Tuning an antibody interface against FeoA1

The target is FeoA1 from Rhodospirillales: MTHQELDGIVTLADLLPSQEAEIVRIETDDTVFKRRMQSLGVVLGTRVSLHRSAPLGDPRIYTLMGYSLGLRNAEARQIRVRVK

The starting antibody Fv, with heavy (HC) and light (LC) chains each numbered sequentially: VH: QVQLQESGPGLVKPSETLSLTCTVSGGSIDDGLYSWGWIRQPPGKGLEWIGSILSNDITTYNPSLKSRVTISVDTSKNQFSLKMNSMTAADTAVYYCARADPYQDDSGIYIFGHAFAYWGQGTLVTVSS VL: QSALTQPPSVSGAPGQRVAISCTGSSANIGAGNEVHWYQQLPRTAPKLLIYGDDKRPSGVPDRFSGSQSGTSASLVITGLQPEDEADYFCQSFLIRKATRVFGTGTKVTVL

Predicted complex (target, then binder):
């Protein structure tokens, strides 16, 4: 159990259907991916949820800021969130 | 192939409420991956986005219209609707319903709700006494 | 305030090239938001012509192309044909406000 899990911080890929969370940070060495996610609104404080009717295990569909993103689990694992 | 058709009154009196319905055929409004929007166009002028609804009941509205607009879905009838209160002559326009389809960007990210791929034929709404 | 600015009209002879600019700001196009383009033939509904800056839906000829740079986007029509006479609108998404914004529109006239 990591310090982050004790603080309610998990990855975006760990969300359950319809579970809501808040973006904490993007942890990646891939600066292109990080900048693209930030341009799409994946920034500190953004509210996000896993789509409650997501049809696939990978990629999964996440709703934020009035639209949705489809992210592969490998991508979503790089995004830290706090579950609400 | 999905088709969208607007229905509702063509004439609305000032201060009254507009109510329009978009009927979807050739597809299900409850498919989970599409966004459904209303866009209007005053005669001889440009396009103005009114609002959109995702299949998971999240709505977004043009901030300039938000105080008087409601968009709702009736999945049993495969329809979504627009209500707009306090109509004025400035609201005279052709009203379109549309479906926004997902696409994949150059980074391989799937984007939903941004590009309107299918449109209804439009219905003219005139606001006049 | 968030409107995308387009020239009101452009014109060209058949076979020529025309370009339509779509000028935004750091809050929309300049923030990395992708641009979509719609063609509206006279008395018809808009039709999606370009999405994601430069991608063509099936059935759209390759003489239509889009690009984006900085705070602006461009739609180029090469080999201009009489049936291209229409209004053209750009559209982007302002993520921080969850708002779709359309450009002011450009009438293309084929001489």

Every structure and outcome here is a computational prediction, not a laboratory measurement.

1. Does HC I109N favour binding or disfavour it? It strongly disfavours predicted binding. HC I109, in CDR-H3, rests against target M37 and L71, and with asparagine the antibody cannot be placed reliably. A polar amide probably suits this greasy patch poorly.

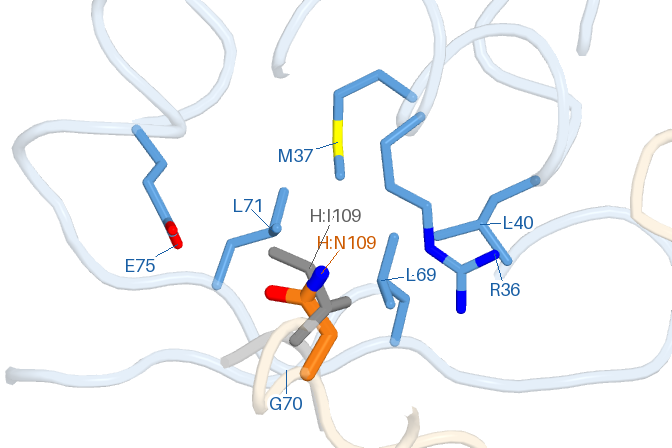
HC I109N, with the old side chain in gray, the new in orange, and target residues including M37 and L71 in blue. In every panel, a dashed line is a polar contact in that particular model; a bond that most other predictions lack is treated as absent in the text.

2. Does LC I95L improve complementarity with the target? No, modelled binding worsens. This CDR-L3 residue keeps target L40 but trades M65 for Y67, while HC H114 loses target Y67. Moving the side chain's branch point may disturb neighbouring packing.

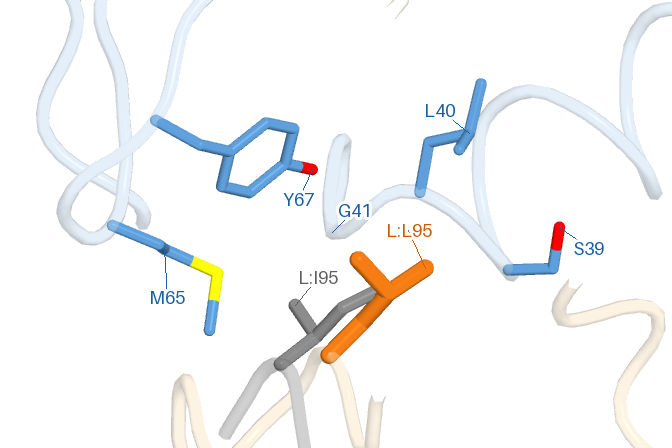
LC I95L beside target L40, M65 and Y67.

3. True or false: HC S55P with LC A31P/E34P binds less tightly than the starting design. True, predicted binding is weaker. HC P55 gains a backbone hydrogen bond to target H51, but neither CDR-L1 proline holds a contact, and LC E34's salt bridge to target R36 disappears. That loss plausibly contributes.

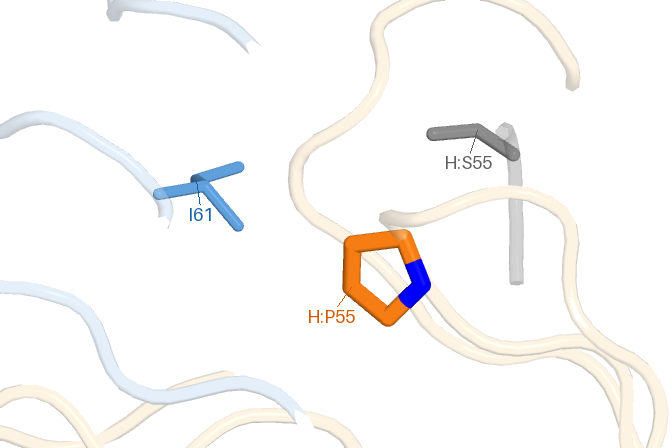
HC S55P near target I61, with the old binder overlaid on the new pose.

4. Is binding lower or higher after LC E34D? Higher, in the prediction. Aspartate preserves the salt bridge to target R36, while HC I109 picks up target L40 and LC A98 meets target M65. The shorter acid may let the surfaces settle closer. This variant becomes the working design.

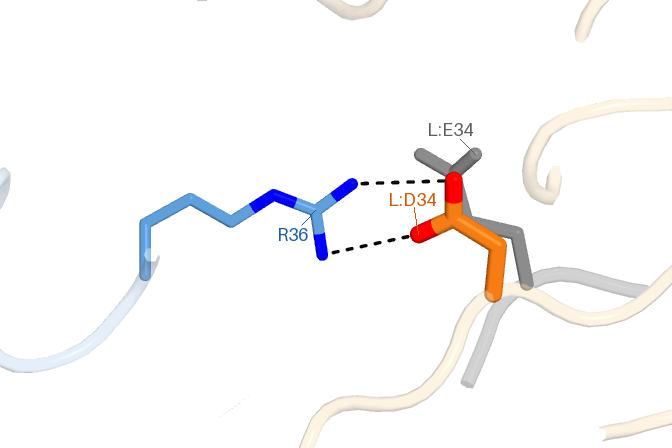
LC E34D beside target R36.

5. Does HC T60N/Y110W favour binding or disfavour it? It favours predicted binding, and both substitutions are kept. HC N60 still meets target G66, and HC W110 retains the packing and backbone hydrogen bond with target G70. HC L54 shifts from target G66 and Y67 to H51, joined there by HC I58. These contacts do not clearly explain the gain.

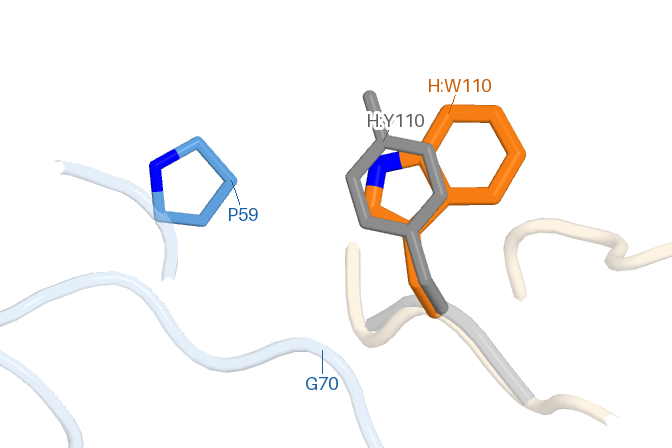
HC Y110W beside target P59 and G70.

6. Does HC D105I/F112D with LC I95F improve the fit? No, predicted binding worsens sharply. Target R36 loses its salt bridges to HC D105 and LC D34. HC D112 keeps the backbone bond to target S68 but gives up I61 and L69, and LC F95 holds only target L40. Lost charge pairing and lost hydrophobic packing could both matter.

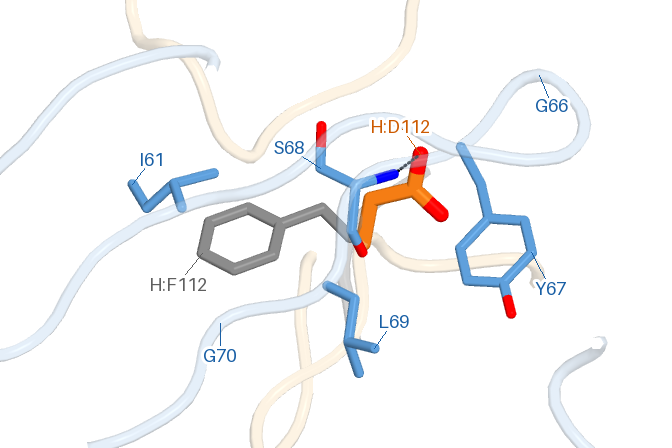
HC F112D beside target I61, S68 and L69.

7. True or false: HC N56R binds less tightly than the working design. False; computed binding is roughly equal. Neither side chain makes a lasting target contact from this CDR-H2 position, which may explain the tolerance. The substitution is set aside.

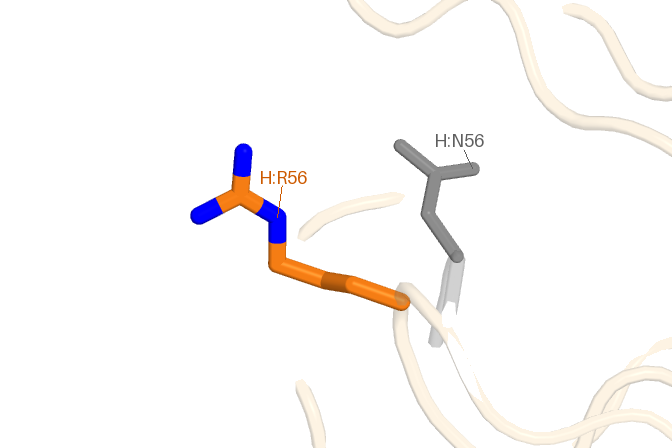
HC N56R, with no target residue near enough to draw.

8. Is binding lower or higher after HC S55Y/H114N with LC A31S? Much lower, as modelled. HC Y55 gains packing against target H51, and LC residue 31 still only grazes target S39. HC N114, however, hardly reaches target Y67, so losing histidine's contact with that ring is a possible cause.

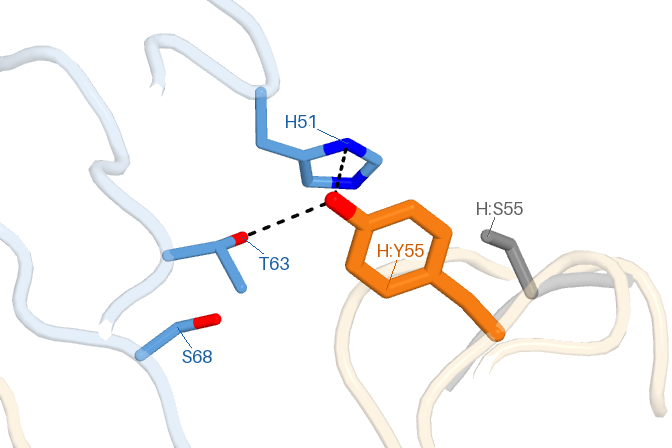
HC S55Y beside target H51, T63 and S68.

9. Does HC L33Y/I58L with LC D34Q favour binding or disfavour it? It heavily disfavours predicted binding. HC Y33 settles against target I61, but HC L58 loses target T63, and neutral LC Q34 cannot form the salt bridge to target R36. The charge looks valuable, although this variant does not isolate it.

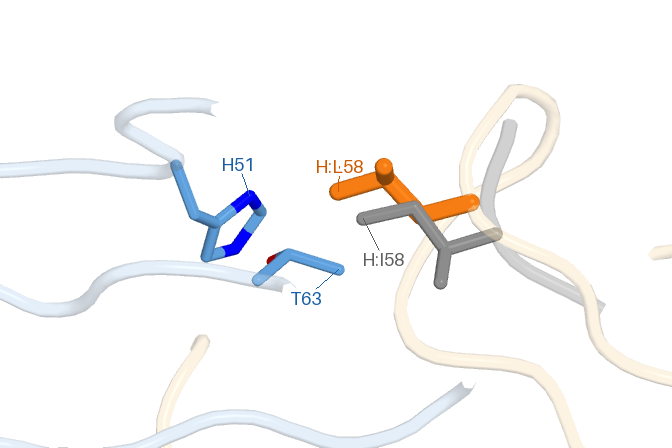
HC I58L beside target H51 and T63.

10. Does HC D31S/S55K with LC G32Y improve complementarity? No, computed binding worsens. LC Y32 now leans on target S39, HC S31 loses a marginal contact with target R52, and HC K55 only brushes target H51. The contacts reveal no clear culprit.

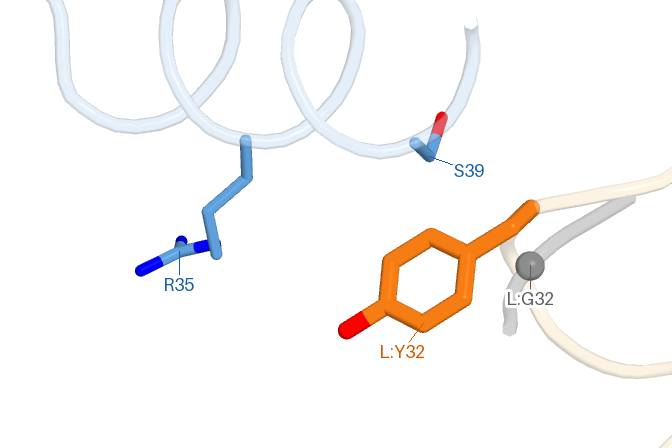
LC G32Y beside target R35 and S39.

11. True or false: HC D31N/L54F with LC F93I binds less tightly than the working design. True, according to the prediction. HC F54 extends from target H51 to I61 and S68, while HC N31 loses a faint touch on target R52. LC I93 drops the contact phenylalanine made with target Y67, which may outweigh the added packing.

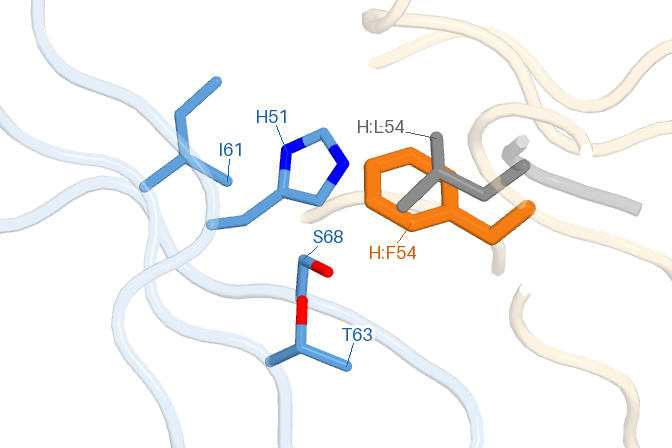
HC L54F beside target H51, I61 and S68.

12. Is binding lower or higher after LC I95L in the current working design? Predicted binding is far lower. Leucine keeps isoleucine's contacts with target L40, M65 and Y67 and adds G41, so the contacts do not explain the drop. Touching more residues need not mean fitting better.

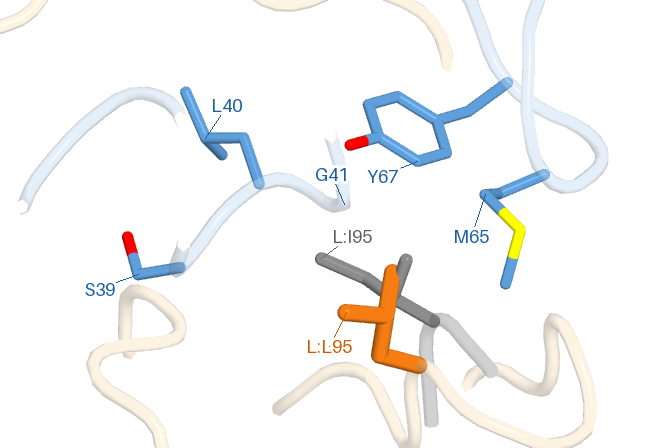
LC I95L beside target L40, G41, M65 and Y67.

13. Does HC G32I/D105T favour binding or disfavour it? It disfavours modelled binding. HC I32 adds CDR-H1 packing against target H51, S53 and I61. HC T105 still lies against target R36 but forms no salt bridge, suggesting that contact alone cannot replace the charge.

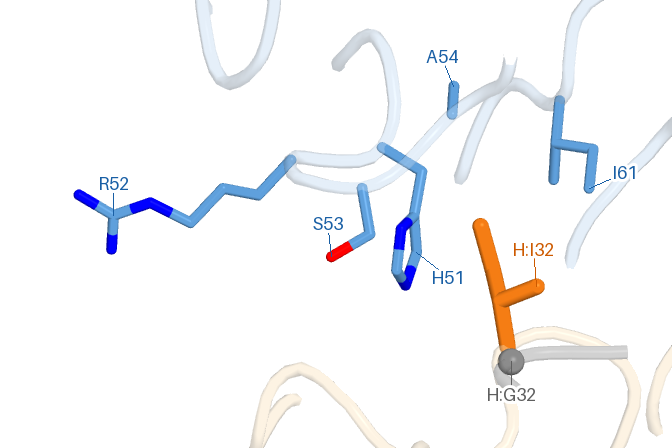
HC G32I beside target H51, S53 and I61.

14. Does LC F93L improve the fit at the interface? No, predicted binding falls steeply. Leucine still reaches target Y67, but LC I95 loses target M65 and HC I58 loses target H51. This lone substitution suggests that the aromatic ring supports the interface in a way a smaller aliphatic side chain cannot.

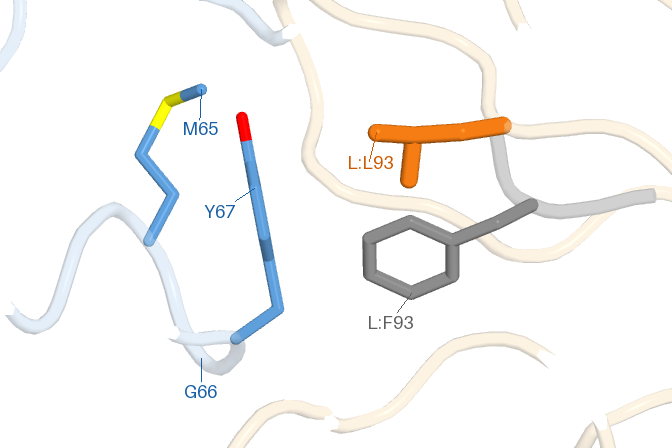
LC F93L beside target M65, G66 and Y67.

15. True or false: LC R96S/R100D binds less tightly than the working design. False; expected binding is about the same. Both arginines are peripheral here: LC S96 still skims target M65, while LC D100 loses light contact with target G66 and Y67. HC N60 gains a hydrogen bond to the target G66 backbone, perhaps compensating. The arginines stay.

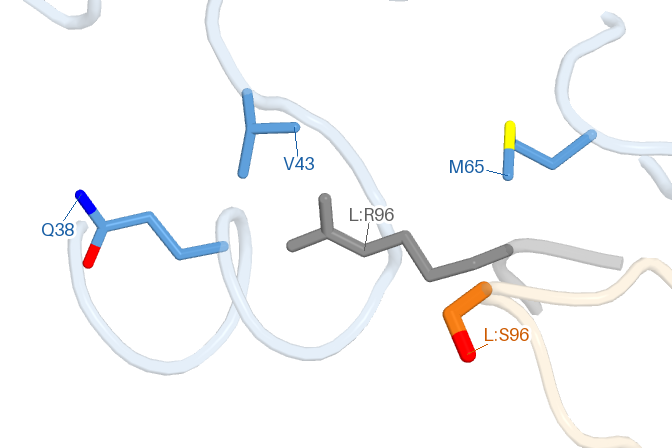
LC R96S near target Q38, V43 and M65.

16. Is binding lower or higher after HC N56R with LC N33V/I95L? Higher, as computed, and all three are carried forward. HC R56 remains without a stable contact, and LC residue 33 still grazes target S39. LC L95 keeps target M65 but exchanges L40 and Y67 for S39, while HC G32 and S55 gain hydrogen bonds to target H51. Alone, HC N56R is neutral and LC I95L harmful, so the gain may come from LC N33V or from the combination.

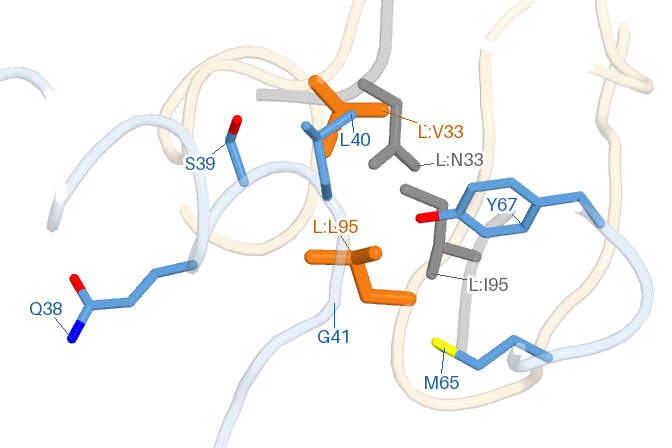
LC N33V/I95L beside target S39, L40, M65 and Y67.

17. Does HC F112Y with LC F93L favour binding or disfavour it? It greatly disfavours predicted binding. HC Y112 preserves phenylalanine's contacts with target I61, S68 and L69, whereas LC L93 keeps target Y67 but loses M65. LC F93L is the likelier cause, given its earlier cost on its own.

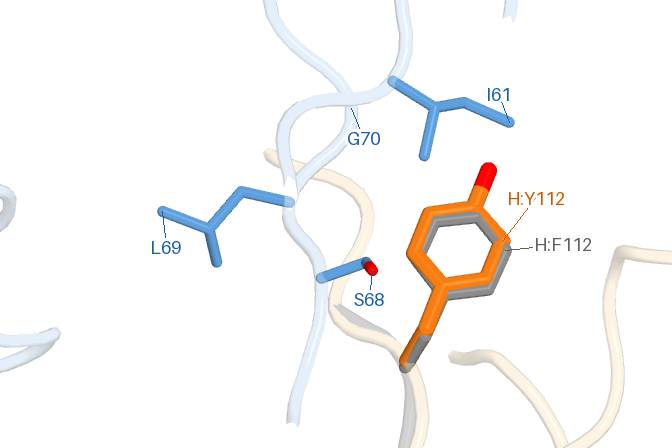
HC F112Y beside target I61, S68 and L69.

18. Does HC G32Y/S107L/F112Y improve complementarity? Yes, modelled binding improves, and all three are kept. HC Y32 trades a backbone hydrogen bond to target H51 for packing against A54, P55 and I61. HC L107 trades one to target R72 for packing against V32 and R36, and HC Y112 retains the existing contacts. Broader nonpolar coverage may explain the gain, though no single substitution can claim it.

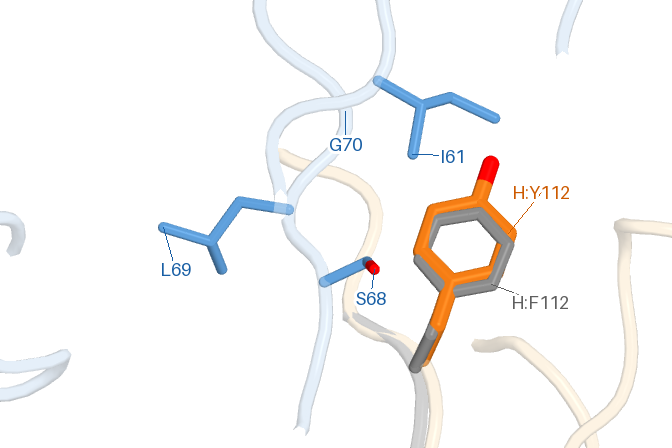
HC F112Y beside target I61, S68, L69 and G70.

This last variant is the best overall, with predicted binding far better than the starting design's. It carries HC G32Y/N56R/T60N/S107L/Y110W/F112Y and LC N33V/E34D/I95L: VH: QVQLQESGPGLVKPSETLSLTCTVSGGSIDDYLYSWGWIRQPPGKGLEWIGSILSRDITNYNPSLKSRVTISVDTSKNQFSLKMNSMTAADTAVYYCARADPYQDDLGIWIYGHAFAYWGQGTLVTVSS VL: QSALTQPPSVSGAPGQRVAISCTGSSANIGAGVDVHWYQQLPRTAPKLLIYGDDKRPSGVPDRFSGSQSGTSASLVITGLQPEDEADYFCQSFLLRKATRVFGTGTKVTVL

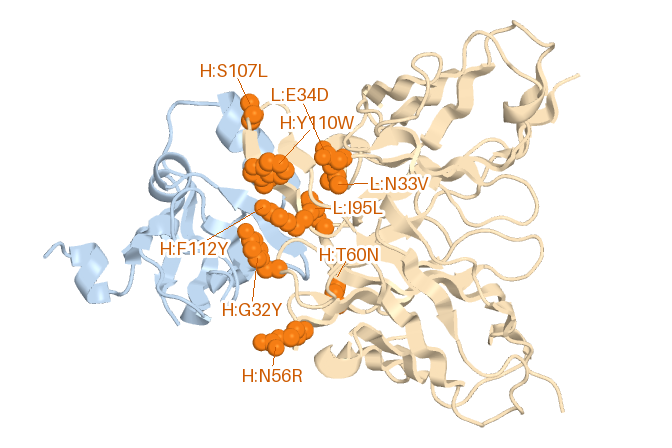
The final complex, with the target pale blue, the binder pale orange and the substituted side chains as orange spheres.

So what does FeoA1 want from a binder? The predictions favour a CDR-H3 that pairs its backbone with target S68 and G70, using aromatic residues at HC 112 and 110. Beside them, hydrophobic HC I109 and I111 cover target M37, L71 and L40. Target R36 is best met by acids at HC 105 and LC 34, with aspartate preferred to glutamate at the latter. Around target Y67, the favoured partners are rings, LC F93 most clearly and HC H114 more tentatively. HC Y32 and L107 extend the packing, though their benefit appears only as part of a group.

The predictions argue against a polar residue at HC 109, an aliphatic replacement for LC F93, and combinations that remove either acid facing target R36. Leucine at LC 95 succeeds only alongside other substitutions. Extra contacts elsewhere repeatedly fail to rescue variants that disturb the central ones, so the favoured course is to preserve that core and build outward from it.